Nanobody variants against a Bacillaceae sulfurtransferase

A strand edge offers backbone groups for hydrogen bonding, tyrosines offer flat rings to cover, and a glutamate needs polar partners if it is to give up water. This site on a Bacillaceae sulfurtransferase puts them close together, and a nanobody has to accommodate them with one set of loops.

Target sequence: MFIYTVSAIGAGLLYMLYKRYVPVLGVPCREDFSDQLDSNDILLDIRDYNVASKNPINGSYSIPAAYLLRYMEEIPGKQVHIVASDRLEKNWAIRVLRKKGYRVIGYSLAGCGCQ

Starting nanobody: EVQLVESGGGLVQPGGSLTLSCAASGFTFRVHVMAWYRQAPGKKRELVAGISPIGNTDYMDSVKGRFTISRDNAKNSVYLQMNSLRAEDTAVYYCAATQFLFPEDDEDFYYWGQGTLVTVSS

Computed backbone of the complex, before any changes:
């Protein structure tokens, strides 16, 4: 019984790590996003405000990833391209947006590109 | 070059009305939250009204029902209709803009106008 309890905790930790690090499928990385989006596509900057304010992205709606669940109704469309600080932020945001019916058409990483 | 240019300030009697305008240039206006702030002599700058890119508005309590914020994305302009003016409304009014969809204080606003003076005197 004790062995099964330890194994269950270990499996739960691996699943959480899997969800944290595994790339979200079907969302291409794009570095030249500002001029390639349709007029109805939403450019969404999910970086923290202190990061976004130092290097604002022209034409973006800025809302930190931590606020997405609470405030995504302020986004004036359902088809979004996101700009994130890192892959963990990007993966979480894509999952949250998709769960709420948004279509994520691409992403960019502001600090390190698409590598 | 980014510019926010306020206009429409002036001297008005208590109970009177004024319309402030703010013309924006040099940035993508339609994605910005726009706000009016005011600062009376010797007082802290305070939020008067805000309007989101989709038109959701918020007002300080003392101006609710008297002031109306609006925007015209085609003209890159935001307006403050001020009715039933009181002496306490005397201040320099500033237009401010941010890409943050949920700004929490005045430090979250990237761009500021030079201000327009509103004087309400009997």
């Amino acid at each position: 019984m004790f062995i099964y309890t330890v194994s269950a905790i270990g499996a739960g930790l691996l699943y959480m790590l899997y969800k944290r690090y595994v790339p979200v499928l079907g969302v291409p990385c794009r570095e030249d996003f500002s001029d390639q989006l349709d007029s109805n596509d939403i450019l969404l900057d999910i970086r923290d405000y202190n990061v976004a304010s130092k290097n604002p992205i022209n034409g973006s709606y800025s809302i930190p990833a931590a606020y997405l669940l609470r405030y995504m109704e302020e986004i004036p469309g359902k088809q979004v391209h996101i700009v994130a600080s890192d892959r963990l932020e990007k993966n979480w945001a894509i999952r949250v947006l998709r769960k709420k019916g948004y279509r994520v058409i691409g992403y960019s990483l502001a600090g390190c590109g698409c590598q | 070059e980014v510019q926010l240019v306020e206009s429409g300030g002036g001297l008005v009697q208590p109970g009177g009305s004024l319309t402030l305008s703010c013309a924006a240039s040099g940035f993508t206006f339609r994605v910005h939250v726009m706000a009016w702030y005011r600062q009376a002599p010797g007082k802290k700058r305070e939020l008067v009204a805000g309007i989101s890119p989709i038109g959701n508005t918020d007002y300080m309590d003392s101006v609710k029902g008297r002031f109306t914020i609006s925007r015209d994305n085609a003209k890159n302009s935001v307006y403050l209709q001020m009715n039933s003016l009181r002496a306490e409304d005397t201040a320099v009014y500033y237009c401010a803009a941010t890409q943050f969809l949920f700004p929490e204080d005045d430090e979250d606003f990237y761009y500021w106008g030079q201000g327009t003076l509103v004087t309400v005197s009997s």

All structures and effects here are computed, with each outcome decided by a modelled interface and none by experiment. Numbering runs sequentially along each chain and follows no antibody scheme.

At the start, the binder's CDR3 lies along a target strand, where Q99 and L101 pair with the backbone of target S62. CDR1 sits near target G59 and Y61, and CDR2 reaches target E74 and P76. Every mutation is in the binder, and each design is compared with the parent, the best design so far.

F102E, in CDR3, is predicted to destabilize the complex. The phenylalanine rests against target Y71 while its backbone hydrogen-bonds to target Y49. With glutamate, the binder has no reliable placement, plausibly because a carboxylate is a poor substitute for a ring on this aromatic surface.

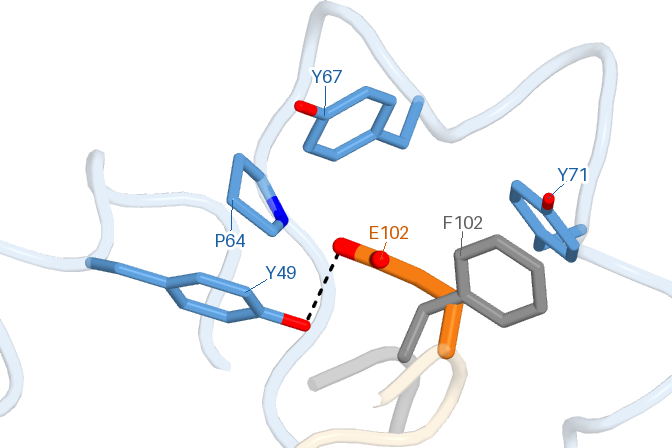
F102E beside target Y49, Y67 and Y71, with the old side chain gray, the new one orange and target residues blue. Each close-up shows one of several predicted models, with close polar atoms joined by dashes; the description keeps to bonds found in a majority of the models.

F100R has a positive predicted effect and becomes the parent. In CDR3, phenylalanine touches target Y49, S53 and S62, whereas arginine keeps only Y49. CDR1 also changes partners: binder R30 gains hydrogen bonds to the backbone of target S39 and D41 and contact with N40, while binder T28 and V31 lose packing around target G59 and S60. The benefit may come from this rearrangement more than from the arginine's own contact.

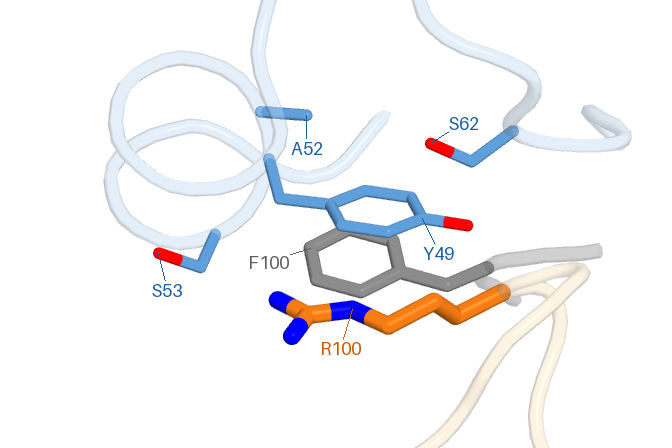
F100R with target Y49, S53 and S62.

V31W is predicted to destabilize the complex strongly. The parent's CDR1 valine now sits against I42 and Y61, both on target strands. The tryptophan design yields no dependable pose, which suggests that an indole is hard to fit here in this parent.

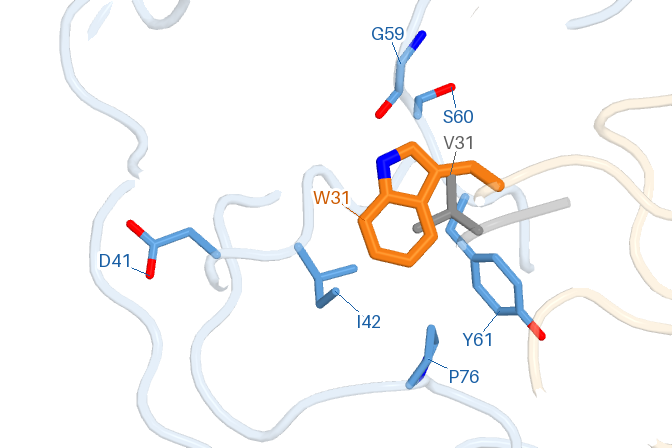
V31W among target I42, Y61 and P76.

For S52N, in CDR2, the predicted effect is strongly negative. Serine hydrogen-bonds to E74 on a target helix, and with asparagine the binding mode is uncertain. An amide can also donate a hydrogen bond, so the trouble may lie in its geometry.

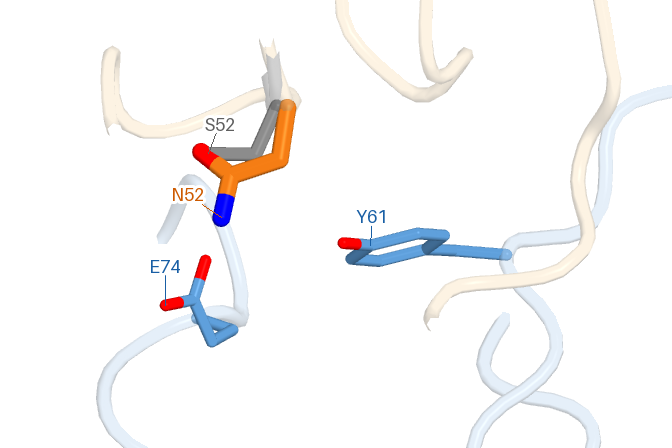
S52N laid onto the parent's pose, with target Y61 and E74.

N56Y brings a large predicted destabilization. This CDR2 asparagine is another hydrogen-bond partner of target E74. The tyrosine design cannot be placed with confidence; its hydroxyl lies much farther from the backbone and may overshoot the carboxylate.

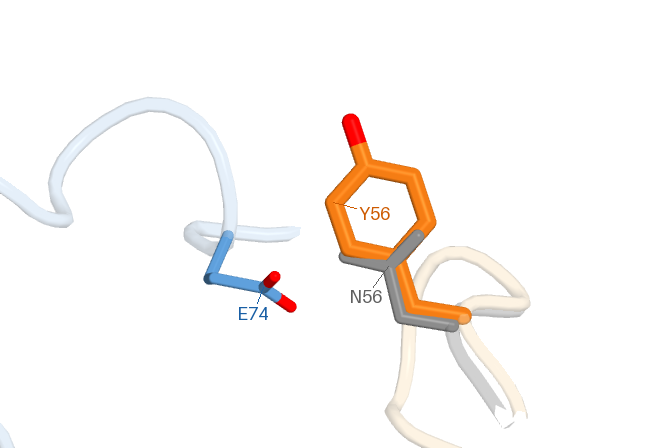
N56Y next to target E74.

The predicted effect of P53M is strongly negative. The CDR2 proline nestles against target Y61 and P76, and methionine leaves the pose unresolved. Both are nonpolar, so proline's compact shape or its restraint on the loop probably matters.

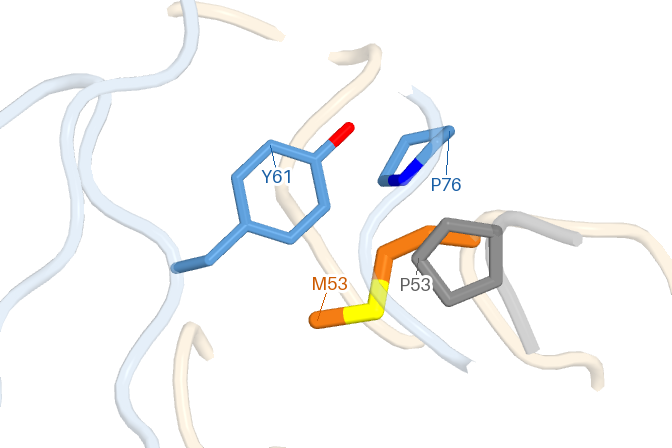
P53M with target Y61 and P76.

V31F is predicted to destabilize the complex greatly. Valine's fit against target I42 and Y61 gives way to an unreliable model. As with tryptophan, the likely difficulty is a large, rigid ring in a space suited to a small branched group.

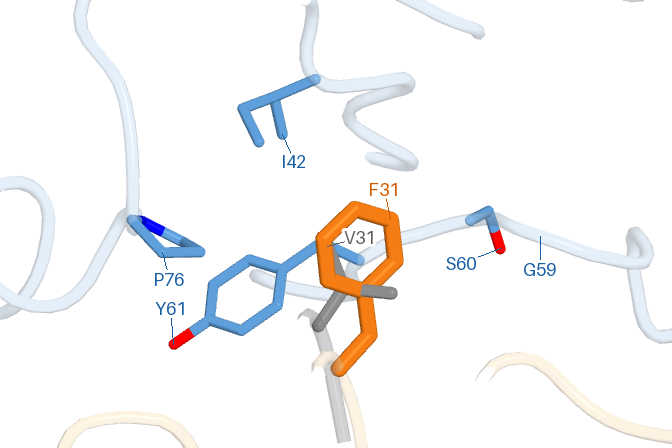
V31F near target I42, G59 and Y61.

T28Q, in CDR1, has a large negative predicted effect. Threonine only grazes target G59 in the parent, yet the glutamine design has no convincing pose. So faint a contact does not explain the result.

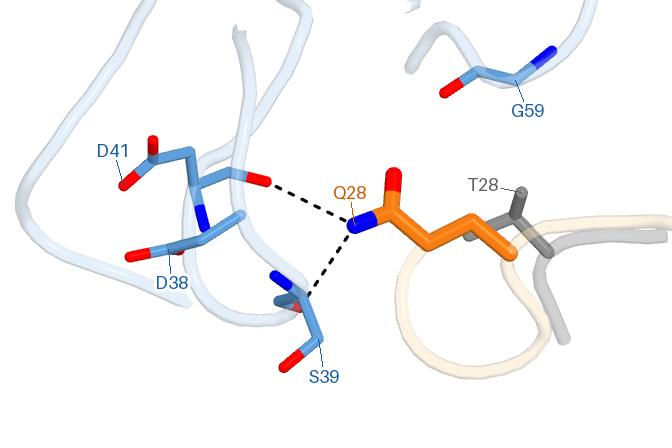
T28Q near target S39, D41 and G59.

With H32Y, the complex is predicted to be much less stable. This CDR1 histidine has no consistent target partner, and the tyrosine model is too uncertain to read. The contacts offer no explanation, though an effect on loop shape is possible.

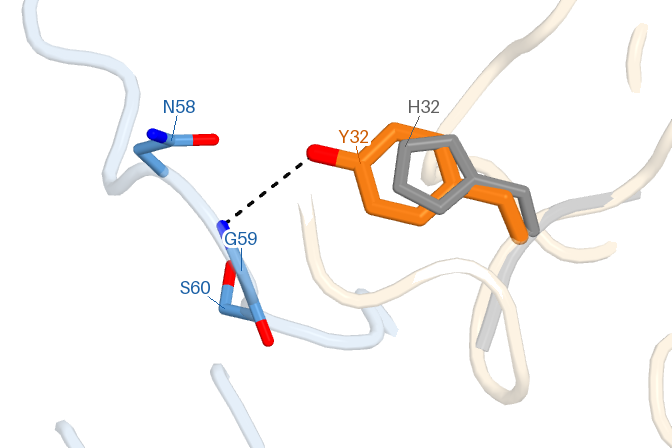
H32Y with target N58, G59 and S60.

R30P is predicted to be strongly destabilizing. The CDR1 arginine reaches a target loop, hydrogen-bonding to the backbone of S39 and D41 and leaning on N40. Proline has no hydrogen-bond donor and restricts the main chain, and either could explain why no clear pose emerges.

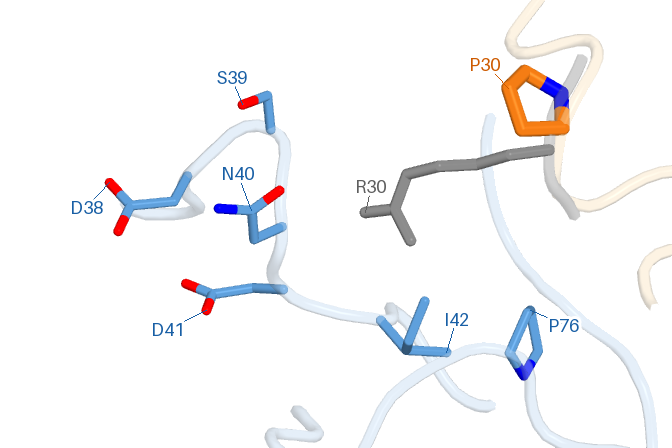
R30P beside target S39, N40 and D41.

Q99N is predicted to stabilize the complex and is carried forward with F100R. The shorter CDR3 amide keeps the hydrogen bonds to the side chain and backbone of target S60, along with the main-chain pairing to target S62. It gives up the bond to the backbone of target I57. No added contact accounts for the gain; perhaps asparagine holds S60 with less flexibility to lose.

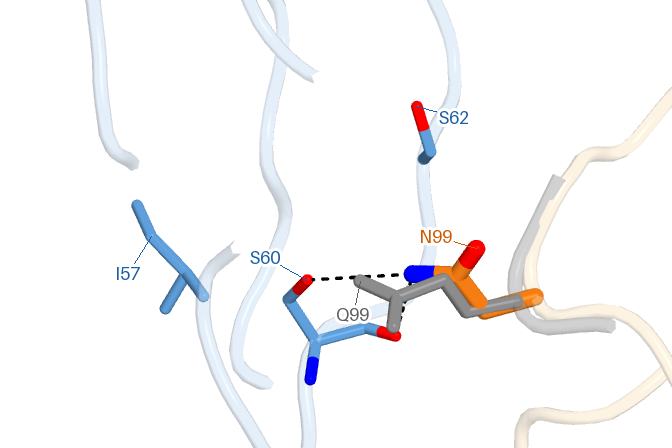
Q99N with target I57, S60 and S62.

For N99M, the predicted effect is strongly negative. Methionine cannot reproduce the amide's hydrogen bonding to target S60, and the binder's position becomes uncertain. Since glutamine is similar in length and supports a defined pose, lost polarity is a likelier cause than size.

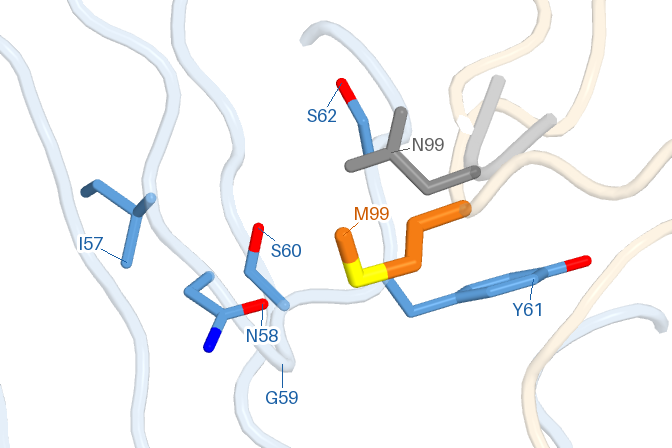
N99M alongside target I57, S60 and S62.

L101W is predicted to destabilize the complex severely. The parent's CDR3 leucine lies among target Y61, I63, Y71 and E74, between strand and helix. Tryptophan keeps these neighbours and the pairing with target S62, and also reaches target Y67. However, its backbone loses the hydrogen bond to target Y49, and binder F102 loses contact with Y67. The indole seems to win its extra surface by disturbing the loop's existing fit.

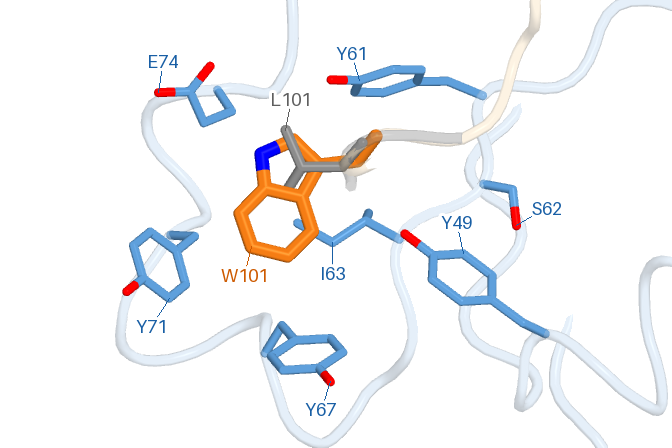
L101W among target Y49, Y61, I63, Y67 and Y71.

V31I leaves predicted stability about unchanged, so the parent stays. Valine touches target I42 and Y61, while isoleucine lies against target G59 and S60. A slightly larger aliphatic group apparently trades one patch for another of similar value.

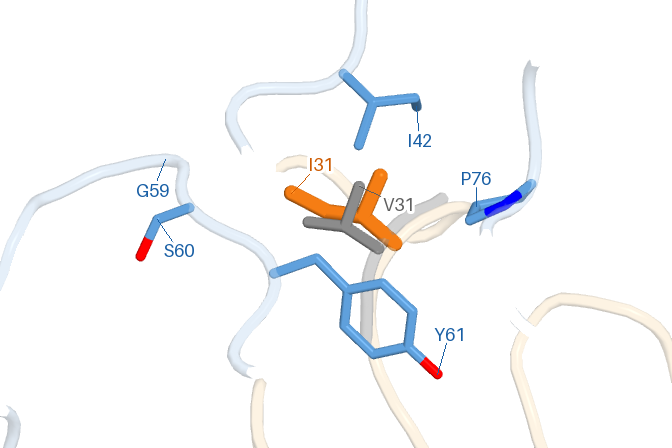
V31I with target I42, G59, S60 and Y61.

The predicted effect of S52T is positive, and it joins F100R+Q99N in the parent. Threonine preserves the hydrogen bond to target E74 and adds packing against the same residue. Its extra methyl group probably improves the fit while leaving the hydroxyl at serine's reach.

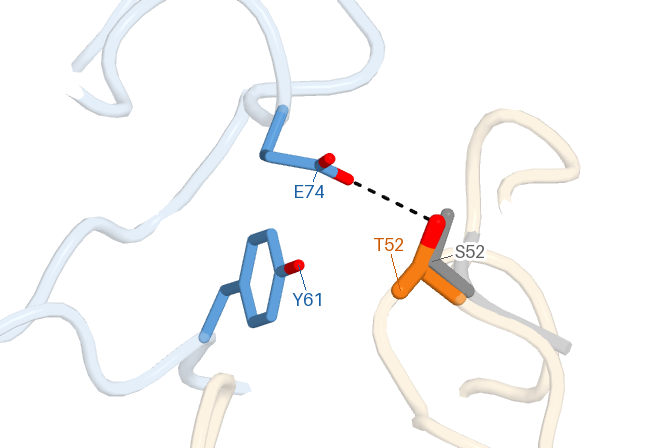
S52T beside target Y61 and E74.

T52H produces a large predicted destabilization. Threonine both bonds to and presses against target E74, whereas histidine gives no trustworthy arrangement. Like asparagine, it carries a planar polar group on a short link, which may aim its donor poorly.

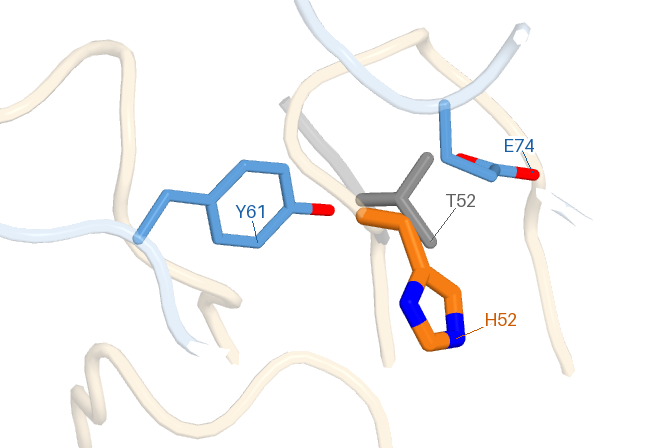
T52H laid onto the parent's pose, with target Y61 and E74.

V31W, now on the S52T+Q99N+F100R parent, has a negative predicted effect, milder than before. Here valine touches only target Y61. Tryptophan adds packing with target D41 and I42 and a hydrogen bond to the backbone of target G59. Next to it, binder R30 exchanges its bond to the backbone of target D41 for bonds to those of N40 and P76. The added contacts do not pay off, possibly because CDR1 must adjust to house the ring.

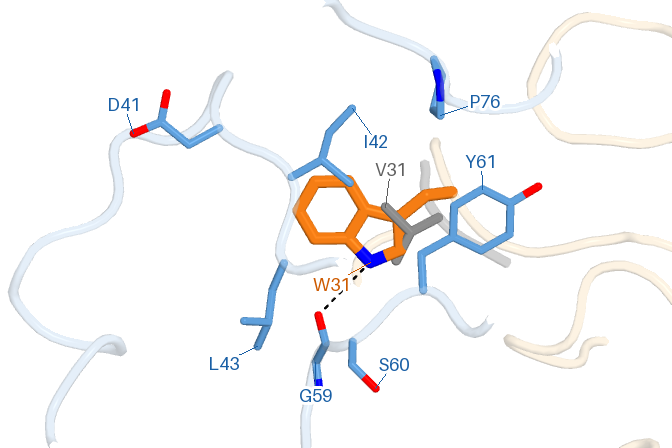
V31W with target D41, I42, G59 and Y61.

P53Y is predicted to destabilize the complex strongly. Where proline meets target Y61 and P76, tyrosine meets Y61, I63 and E74 and hydrogen-bonds to the backbone of S62. The pose shifts, returning binder T28 to target N58 and binder V31 to target G59 and S60, while binder R30 loses its hold on target S39, N40 and D41. The bulkier residue appears to gain local contacts at the expense of the binder's overall seating.

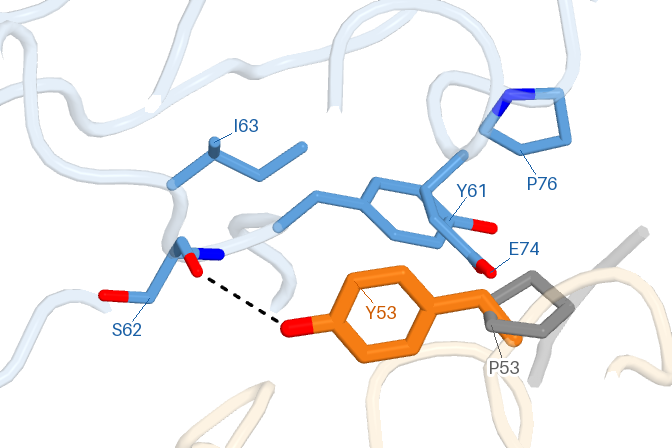
P53Y among target Y61, S62, I63, E74 and P76.

T52R is predicted to be roughly neutral, and the parent keeps threonine. Arginine still lies against target E74 and replaces the hydroxyl's hydrogen bond with a salt bridge. Its tolerance shows that size alone cannot explain the asparagine and histidine results. A flexible chain may find the carboxylate, with the cost of ordering and desolvating it offsetting the attraction.

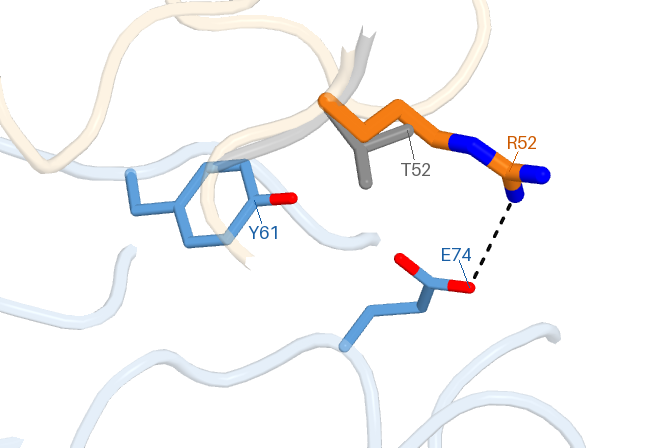
T52R beside target Y61 and E74.

The best design of the series is S52T+Q99N+F100R. Its complex is predicted to be far more stable than the starting one, and the modelled interface carries moderate confidence.

Final nanobody: EVQLVESGGGLVQPGGSLTLSCAASGFTFRVHVMAWYRQAPGKKRELVAGITPIGNTDYMDSVKGRFTISRDNAKNSVYLQMNSLRAEDTAVYYCAATNRLFPEDDEDFYYWGQGTLVTVSS

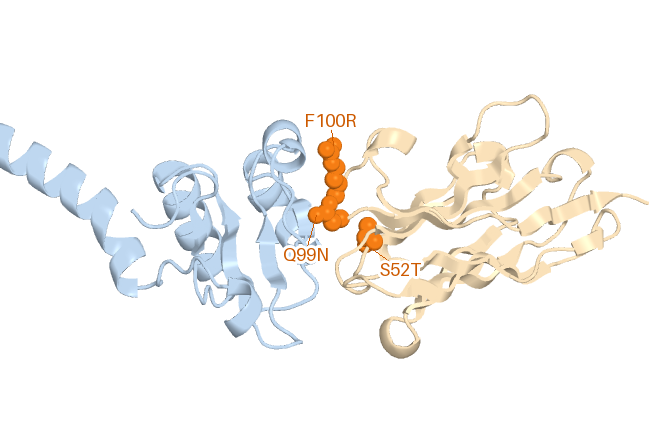
The whole final complex, with the target pale blue, the binder pale orange and the side chains that differ from the start as orange spheres.

The predictions favor a binder whose CDR3 pairs with the target backbone at S62. They prefer a short amide at binder position 99 for target S60, leucine at 101 between target Y61, I63 and Y71, and phenylalanine at 102 against target Y67 and Y71. At binder position 100, beside target Y49, arginine is preferred to phenylalanine.

In CDR2, they favor well-aimed hydrogen-bond donors around target E74, with threonine or arginine at 52 and asparagine at 56. Binder P53 covers target Y61 and P76, and binder I54, which is not varied, covers E74 and P76. In CDR1, they favor arginine at 30 for the target's S39 to D41 loop, valine or isoleucine at 31, and keeping binder T28 and H32.

They disfavor aromatic bulk at binder positions 31, 53, 56 and 101, methionine at 53 or 99, asparagine or histidine at 52, proline at 30 and glutamate at 102. On this target, a larger side chain that touches more surface can still lower predicted stability, so it is best judged together with what its neighbours lose.